# Antibody variants against a BamE domain-containing protein

The target is an outer membrane protein assembly factor BamE domain-containing protein from Planctomycetota.

Target sequence (residues cited without a prefix): MSQIKNLLLLCCLLLFTGCGNPITKDNYSEIKTGMTIDEVESILGTGTEQASSDASFGGISIDMKSMVWQDEEKIISITFSHDKVQSKSQIGL

Starting Fv (heavy chain H: and light chain L:, each numbered sequentially): VH: QVQLVQSGAEVKKPGASVKVSCKASGYTSIYYFIHWVRQAPGQGLEWMGRIGFNNGYTKYAPRLQDRVTMTRDTSTSTVYMELSSLRSEDTAVYYCAREDVFRIWGMDVWGQGTTVTVSS VL: DVVMTQSPLSLPVTLGQPASISCKSSQSLLDDDGNLALNWFQQRPGQSPRRLIYKASNRDSGVPDRFSGSGSGTDFTLKISRVEAEDVGVYYCMQHLQLPITFGQGTRLEIK

Modelled complex:
């Protein structure tokens, strides 16, 4: 019984520390064109949707969406077309 | 349109400090870095460091890290670069430049430059 | 630090003739996405630098198509197919693969 508790605690600690920093080079490399937003967020965690700065005549394009993930100097930006990854970029990984 | 507007020219004595501002306008994202790059008279460009506007996280060039401090004021969309213990070789034009993570990384918008003259 | 070496450092060119500027990095600038972390800047006399080329070969908006960039790994080239009077200035390559960000020494383009 105590071995199971200790194993579960160890797994939570390892998963928690790993989940606590999902903004990594390895996780970024797993993001591929055509992935859904849900699939991306399962890898990187919850992202922040950003409005386009050039949506000058009507605001943000509804069929295009940009999302950002940041941890310290590391930033990942992903652009989605119809909720599918179209492109990705990063700084600091 | 995105603009970076810097503070005016400065004349300083050796041993003083200088603080240059860089105000961003026309920008709707907070996910950008402001770099500082200087250019001594007749010389090339030297990267000094960068600050993340969103979180204030800084990275400095190793040659300057003991003398440079970068800060930002989110309420005014302004970043600052302070260089302490000024020497005559710090005489230069100081530029701020933007780095945006949305696939156009690498200093796409530059400020007009701030001339700092260090003389006795 | 990644060392960026430009050649030539001085480039006198006859109006209407081509110009070519070389930039070499001390290590590969290829990132994990397959992009080249190399930009080109133009600095006209008395002005701030202006980005011309990003990712080694992509022209910025408003940059004339007589400017082109190419290269791979460690060797990069900026070409101007026909030099115009407004092209006078200093050209810098810059790597942004790793910190500290480093520039080439600059190439001064002049009309002879």
């Amino acid at each position: 019984m105590s071995q199971i508790k200790n194993l579960l605690l160890l797994c939570c600690l390892l998963l928690f520390t790993g989940c606590g920093n999902p903004i990594t080079k390895d996780n970024y490399s797993e993001i591929k064109t055509g992935m859904t937003i849900d699939e991306v967020e399962s890898i990187l965690g919850t992202g922040t949707e950003q409005a386009s700065s050039d949506a000058s005549f009507g605001g943000i394009s509804i069929d295009m969406k940009s999302m950002v993930w940041q941890d310290e100097e590391k930033i990942i930006s992903i652009t989605f077309s119809h909720d599918k990854v179209q492109s990705k970029s990063q700084i600091g990984l | 349109q995105v603009q970076l507007v810097q503070s005016g020219a400065e004349v300083k004595k050796p041993g003083a400090s200088v603080k240059v501002s860089c105000k961003a306008s026309g920008y709707t994202s907070i996910y950008y870095f402001i770099h500082w790059v200087r250019q001594a008279p007749g010389q090339g460009l030297e990267w000094m460091g960068r600050i993340g506007f969103n979180n204030g996280y800084t990275k400095y060039a190793p040659r300057l890290q003991d003398r440079v401090t970068m800060t930002r004021d989110t309420s005014t969309s302004t970043v600052y670069m302070e260089l302490s213990s000024l020497r005559s070789e710090d005489t230069a034009v100081y530029y701020c430049a933007r780095e945006d993570v949305f696939r156009i990384w690498g200093m796409d918008v530059w400020g007009q430059g701030t001339t700092v003259t260090v003389s006795s | 630090d990644v060392v960026m070496t430009q050649s030539p450092l001085s480039l006198p060119v006859t109006l209407g003739q081509p110009a070519s500027i070389s930039c070499k990095s001390s290590q590969s600038l290829l990132d994990d996405d397959g992009n080249l972390a190399l930009n080109w800047f133009q600095q006209r006399p008395g002005q701030s630098p202006r980005r011309l080329i990003y990712k080694a070969s992509n022209r910025d908006s408003g940059v004339p198509d007589r400017f082109s960039g190419s290269g791979s790994g460690t060797d990069f080239t900026l070409k101007i197919s026909r030099v115009e009077a407004e092209d006078v200035g200093v050209y810098y390559c810059m790597q942004h693969l790793q910190l500290p960000i480093t520039f080439g020494q600059g190439t001064r383009l002049e009309i002879k």

All structures and binding effects here are computed rather than measured, and may be mistaken.

## H:Y57K, H:E99I and H:W105L

In the starting design, the first template, H:Y57 rests against E72 and E73, H:E99 touches I91, and H:W105 has no stable target contact. Mutating them to lysine, isoleucine and leucine, respectively, reduces predicted binding. The variant cannot be placed reliably on the target, and the loss cannot be assigned to one mutation.

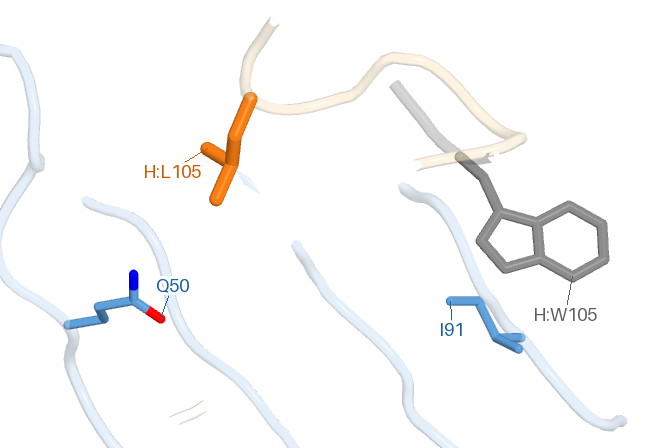
H:W105L is overlaid on the template's pose near Q50 and I91, with the old side chain gray, the new one orange and target residues blue. Each close-up shows one of several predicted models, with close polar atoms joined by dashes; the text follows the consensus of the predictions, so the two can differ.

## H:R103S

Serine replaces H:R103, a CDR-H3 residue with no lasting target contact. Predicted binding is essentially unchanged, and the template is kept. Serine finds no partner either, suggesting that this side chain contributes little to recognition.

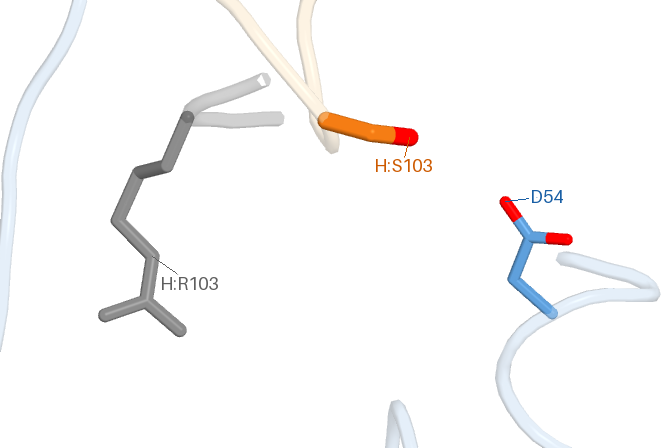
H:R103S is shown near target D54, with the template overlaid on the variant's pose.

## H:I104P

The neighboring H:I104, also without a steady contact, becomes proline. Predicted binding is greatly improved, and this variant becomes the template. Proline sits against S89 and I91, while H:F33 loses contact with E73 and H:V101 stops packing against S77 and I91. The ring probably repays these losses by adding its own contact surface and restricting the loop's backbone.

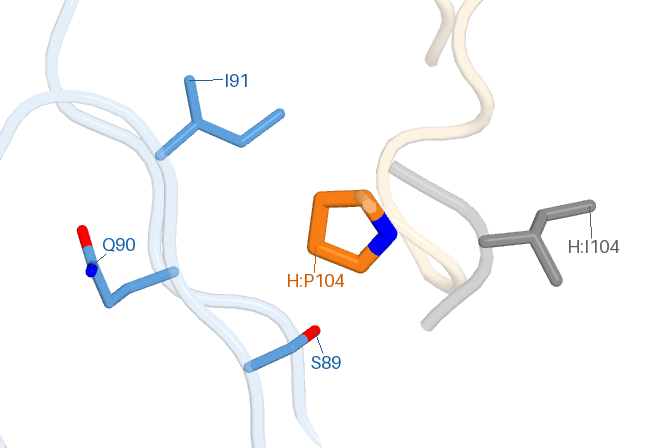
H:I104P is shown with S89, Q90 and I91.

## H:K59H

H:K59 lies against E73. Histidine here is strongly disfavored by the calculation, and no dependable pose emerges. Shorter and mostly uncharged, histidine may be a poorer partner for the glutamate.

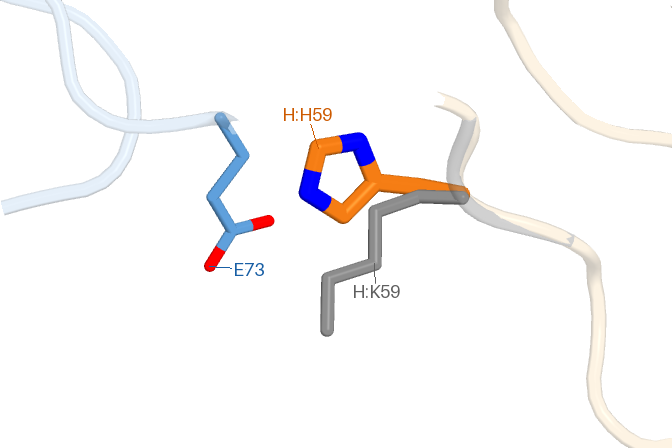
H:K59H is overlaid on the template's pose beside E73.

## H:N55F, H:F102V and L:L99G

This variant puts phenylalanine at H:N55, which hydrogen-bonds to the E72 backbone, and valine at H:F102, which spans Q50, S66, M67, V68 and S77. Glycine replaces L:L99, which has no stable contact. The combination is predicted to diminish binding sharply.

The pose shifts: H:F55 leans on Q70 without the E72 bond, and H:V102 packs against only S66 and S77. A backbone hydrogen bond to S89 appears at H:V102 and disappears at H:V101, while L:G99 stays unengaged. Losing both a polar anchor and a broad aromatic contact is a plausible cause, though their shares are unknown.

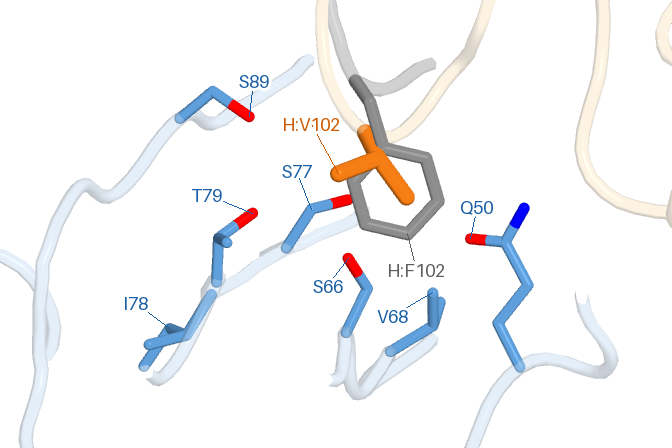
H:F102V is shown with Q50, S66, V68, S77 and S89.

## H:S29G, H:G52I and H:Y57V

Glycine replaces H:S29, which touches and hydrogen-bonds to Q50. Isoleucine replaces the unengaged H:G52, and valine replaces H:Y57 beside E72 and E73. The calculation favors this set, and all three mutations enter the template.

H:I52 now reaches E73 and I75, and H:V57 keeps both glutamate contacts. H:G29 gives up Q50, and the H:V101 backbone loses its bond to S89. Filling the space beside the nonpolar I75 may outweigh those losses, but no variant isolates that mutation.

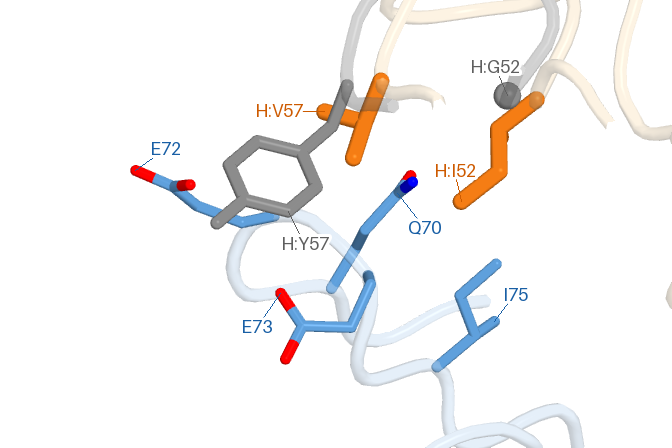
H:Y57V and H:G52I are shown with Q70, E72, E73 and I75.

## H:F102L

Leucine takes the place of the H:F102 ring, which covers Q50, S66, M67, V68 and S77. This is expected to hurt binding. Leucine retains only Q50 and S66, and H:F33 loses I75. Hydrophobicity alone seems insufficient, as a flat ring covers these strands more fully than a branched chain does.

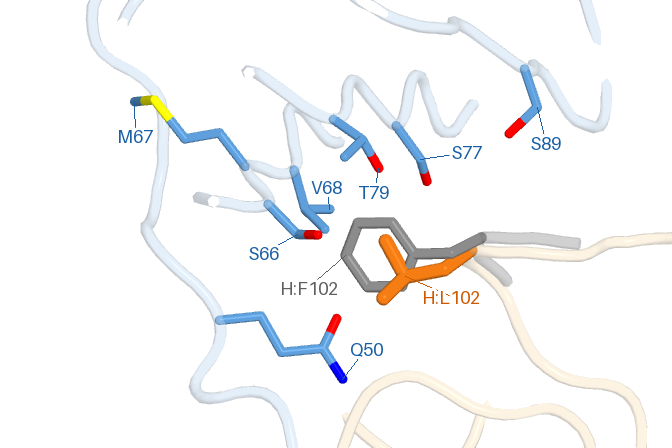
H:F102L is shown with Q50, S66, M67, V68 and S77.

## H:F102D

Aspartate replaces the same ring over the same patch. Predicted binding is reduced. H:D102 only grazes Q50, S66, S77 and S89, while H:F33 loses I75 and H:V101 loses the backbone hydrogen bond it makes to S77 in the template. A short carboxylate is costly to strip of water and probably offers too little packing in return.

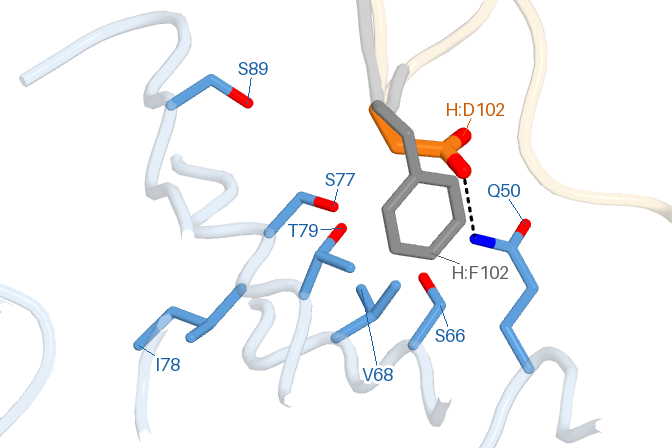
H:F102D is shown with Q50, S66, V68, S77 and S89.

## H:T28S, H:N54D and H:F102K

H:T28, which brushes S53, becomes serine, and H:N54, which hydrogen-bonds to Q70, becomes aspartate. Lysine replaces H:F102 on the patch around V68. The calculation strongly disfavors the variant and yields no reliable pose. Placing charges where a neutral amide and a ring meet the target may be responsible, but there are no contacts to confirm this.

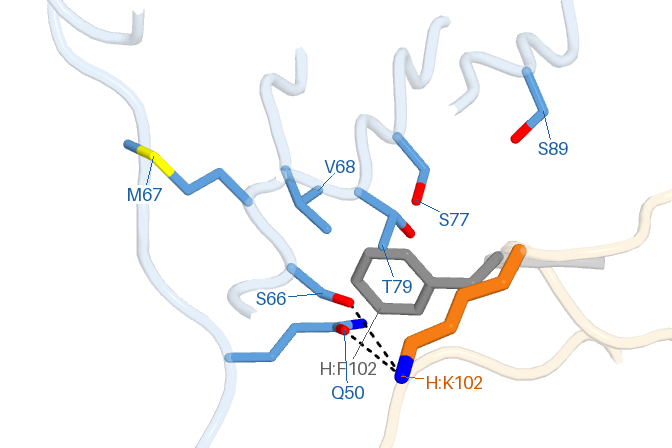
H:F102K is shown with Q50, S66, M67, V68 and S77.

## H:Y31I, H:N54D and H:P104T

Here isoleucine replaces H:Y31 on Q50 and V68, aspartate replaces H:N54 at Q70, and threonine replaces H:P104 on S89 and I91. Predicted binding is greatly reduced.

H:I31 touches V68 and Q70 but not Q50, H:D54 merely skims Q70, and H:T104 has no steady partner. H:I52 also loses I75, and H:V57 loses both glutamates. The interface appears to loosen across all three heavy-chain loops, with no single mutation identifiable as the cause.

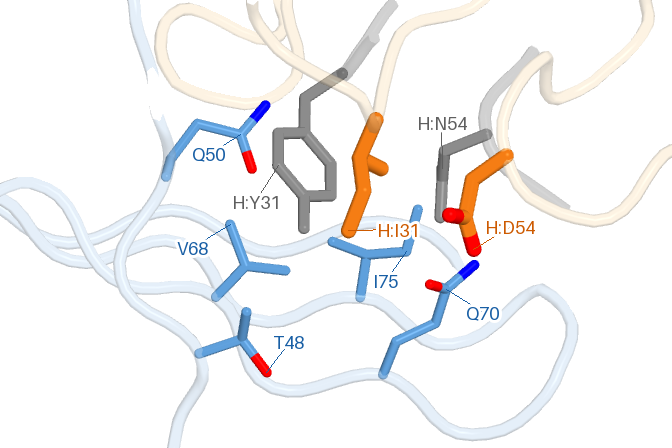
H:Y31I and H:N54D are shown with Q50, V68, Q70 and I75.

## H:Y31R

H:Y31, lying against Q50 and V68, is mutated alone to arginine. The change is expected to hurt considerably. Arginine keeps both contacts and adds hydrogen bonds to Q50 and Q70, so the contacts do not explain the result. One possibility is that partly burying a charge beside V68 costs more than those bonds return.

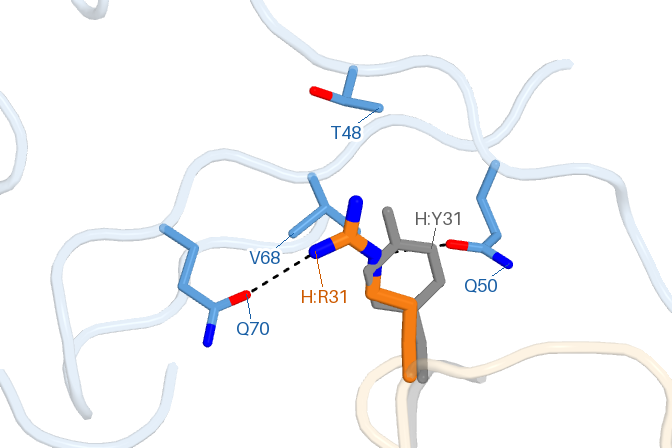
H:Y31R is shown with T48, Q50, V68 and Q70.

## H:G26D, H:F102L and L:D33S

The unengaged H:G26 becomes aspartate, and H:F102 on the V68 patch becomes leucine. Serine replaces L:D33, which touches and hydrogen-bonds to Y28. Together they are predicted to diminish binding greatly, leaving no trustworthy pose. H:F102L is already disfavored alone, and shortening the partner of Y28 may add to the penalty.

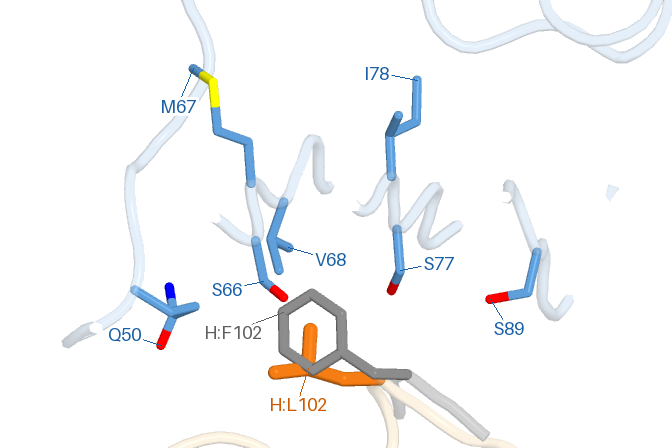
H:F102L is shown with Q50, S66, M67, V68 and S77.

## H:I52R

Arginine replaces H:I52, which sits against E73 and I75. This variant is heavily disfavored by the calculation, and its placement is uncertain. Although E73 offers an opposite charge, the space beside I75 probably suits a nonpolar group better than a long, charged one.

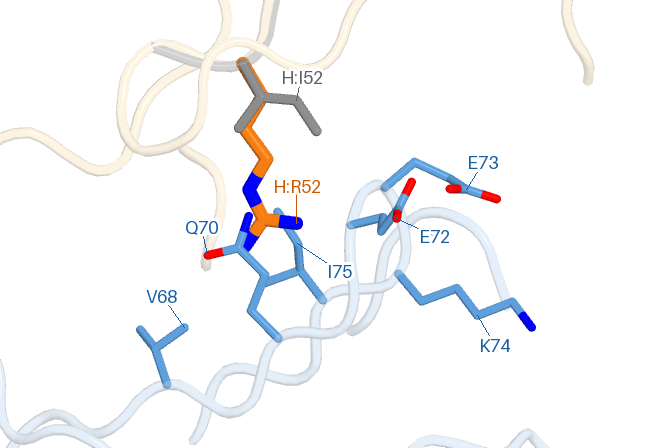
H:I52R is overlaid on the template's pose near Q70, E72, E73 and I75.

## H:Y27F, H:T28L and H:F102W

H:Y27 and H:T28, in faint contact with target D54 and S53 respectively, become phenylalanine and leucine. H:F102 on the V68 patch grows to tryptophan. Predicted binding is reduced.

H:F27 has no stable contact, while H:L28 and H:W102 gain backbone hydrogen bonds to Q50 and S89 respectively. Tryptophan retains Q50, S66, V68 and S77 but misses M67. The larger ring may fit less well, although the contacts give no clear explanation and the other mutations could contribute.

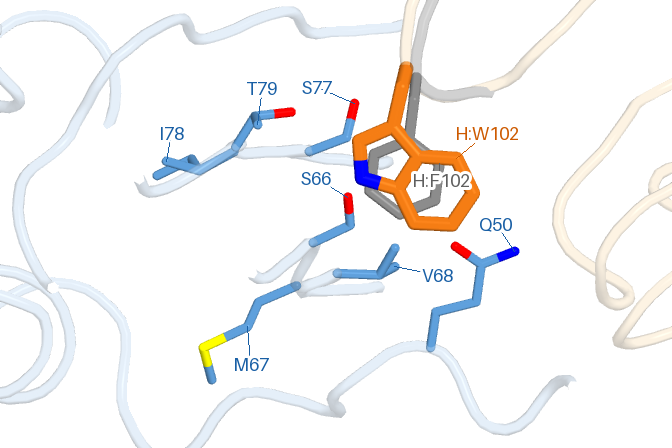
H:F102W is shown with Q50, S66, M67, V68 and S77.

## H:F33L

H:F33, which touches I75 and I91, is trimmed to leucine. The mutation is predicted to boost binding and joins the template. Leucine keeps only I91, so added contact cannot account for the gain. With H:I52 and H:V101 already covering I75, a smaller side chain may relieve crowding.

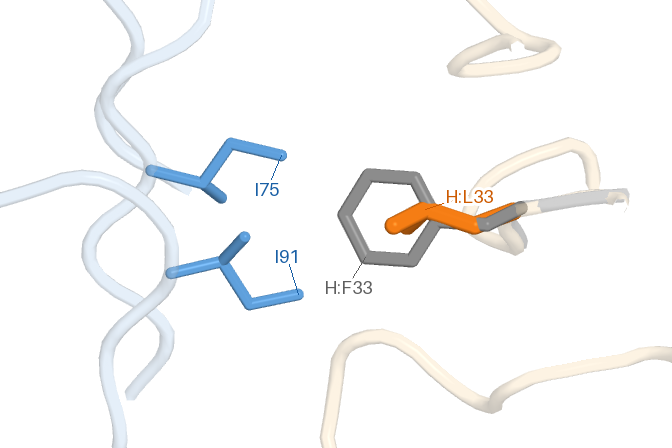
H:F33L is shown with I75 and I91.

## H:Y31F, H:I52F and H:V101Q

Phenylalanines replace H:Y31, on Q50 and V68, and H:I52, on E73 and I75. Glutamine replaces H:V101, which touches I75 and bonds to S77 through its backbone. The calculation disfavors the combination, so the template stands.

Those contacts all persist. H:F31 adds T48, H:F52 adds I91, H:K59 meets E73, and both H:Q101 and H:F102 gain backbone hydrogen bonds to S89. The richer interface leaves the outcome unexplained, though crowding or a polar amide beside I75 could carry a cost.

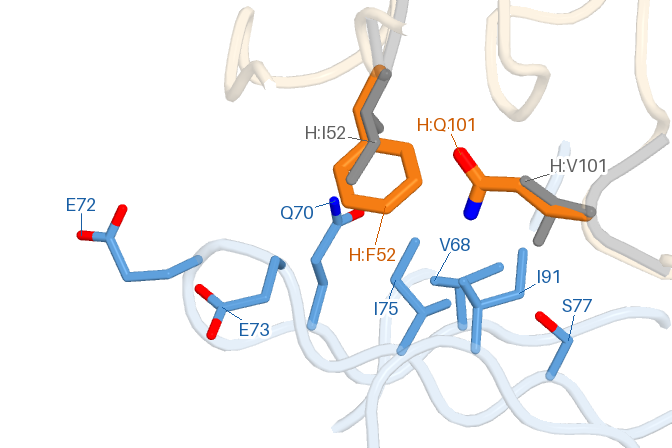
H:V101Q and H:I52F are shown with E73, I75, S77 and I91.

## The final design

The best design carries H:S29G, H:F33L, H:G52I, H:Y57V and H:I104P. Its predicted binding is greatly improved over the start, and its interface is modelled with confidence.

Final sequence: VH: QVQLVQSGAEVKKPGASVKVSCKASGYTGIYYLIHWVRQAPGQGLEWMGRIIFNNGVTKYAPRLQDRVTMTRDTSTSTVYMELSSLRSEDTAVYYCAREDVFRPWGMDVWGQGTTVTVSS VL: DVVMTQSPLSLPVTLGQPASISCKSSQSLLDDDGNLALNWFQQRPGQSPRRLIYKASNRDSGVPDRFSGSGSGTDFTLKISRVEAEDVGVYYCMQHLQLPITFGQGTRLEIK

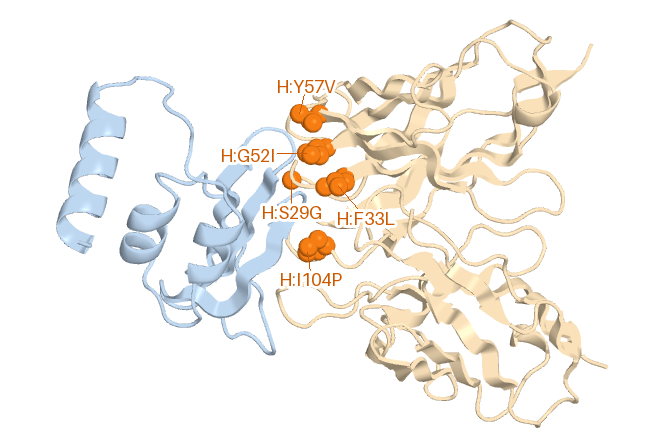
The final complex is shown with the target pale blue, the binder pale orange and side chains that differ from the start as orange spheres.

## What this target wants from a binder

The predictions favor well-fitted, largely nonpolar packing across the target's strands. On the Q50 and V68 side, this means tyrosine at H:31 and phenylalanine at H:102. Around I75, S89 and I91, it means more compact side chains: proline at H:104 and leucine at H:33, each supported by a single mutation, alongside valine at H:101. Isoleucine at H:52 and valine at H:57 are favored as part of a group.

Polar contacts border this core, linking H:N54 to Q70, H:N55 to the E72 backbone and L:D33 to Y28, with a salt bridge from L:D32 to K25. The favored design keeps them all, though none is tested alone. Lysine is preferred to histidine at H:59.

The predictions argue against charges at H:31, H:52 or H:102, and against shrinking the H:102 ring. Extra contacts and hydrogen bonds do not by themselves improve predicted binding, which appears to depend more on matching each side chain's size and polarity to its site.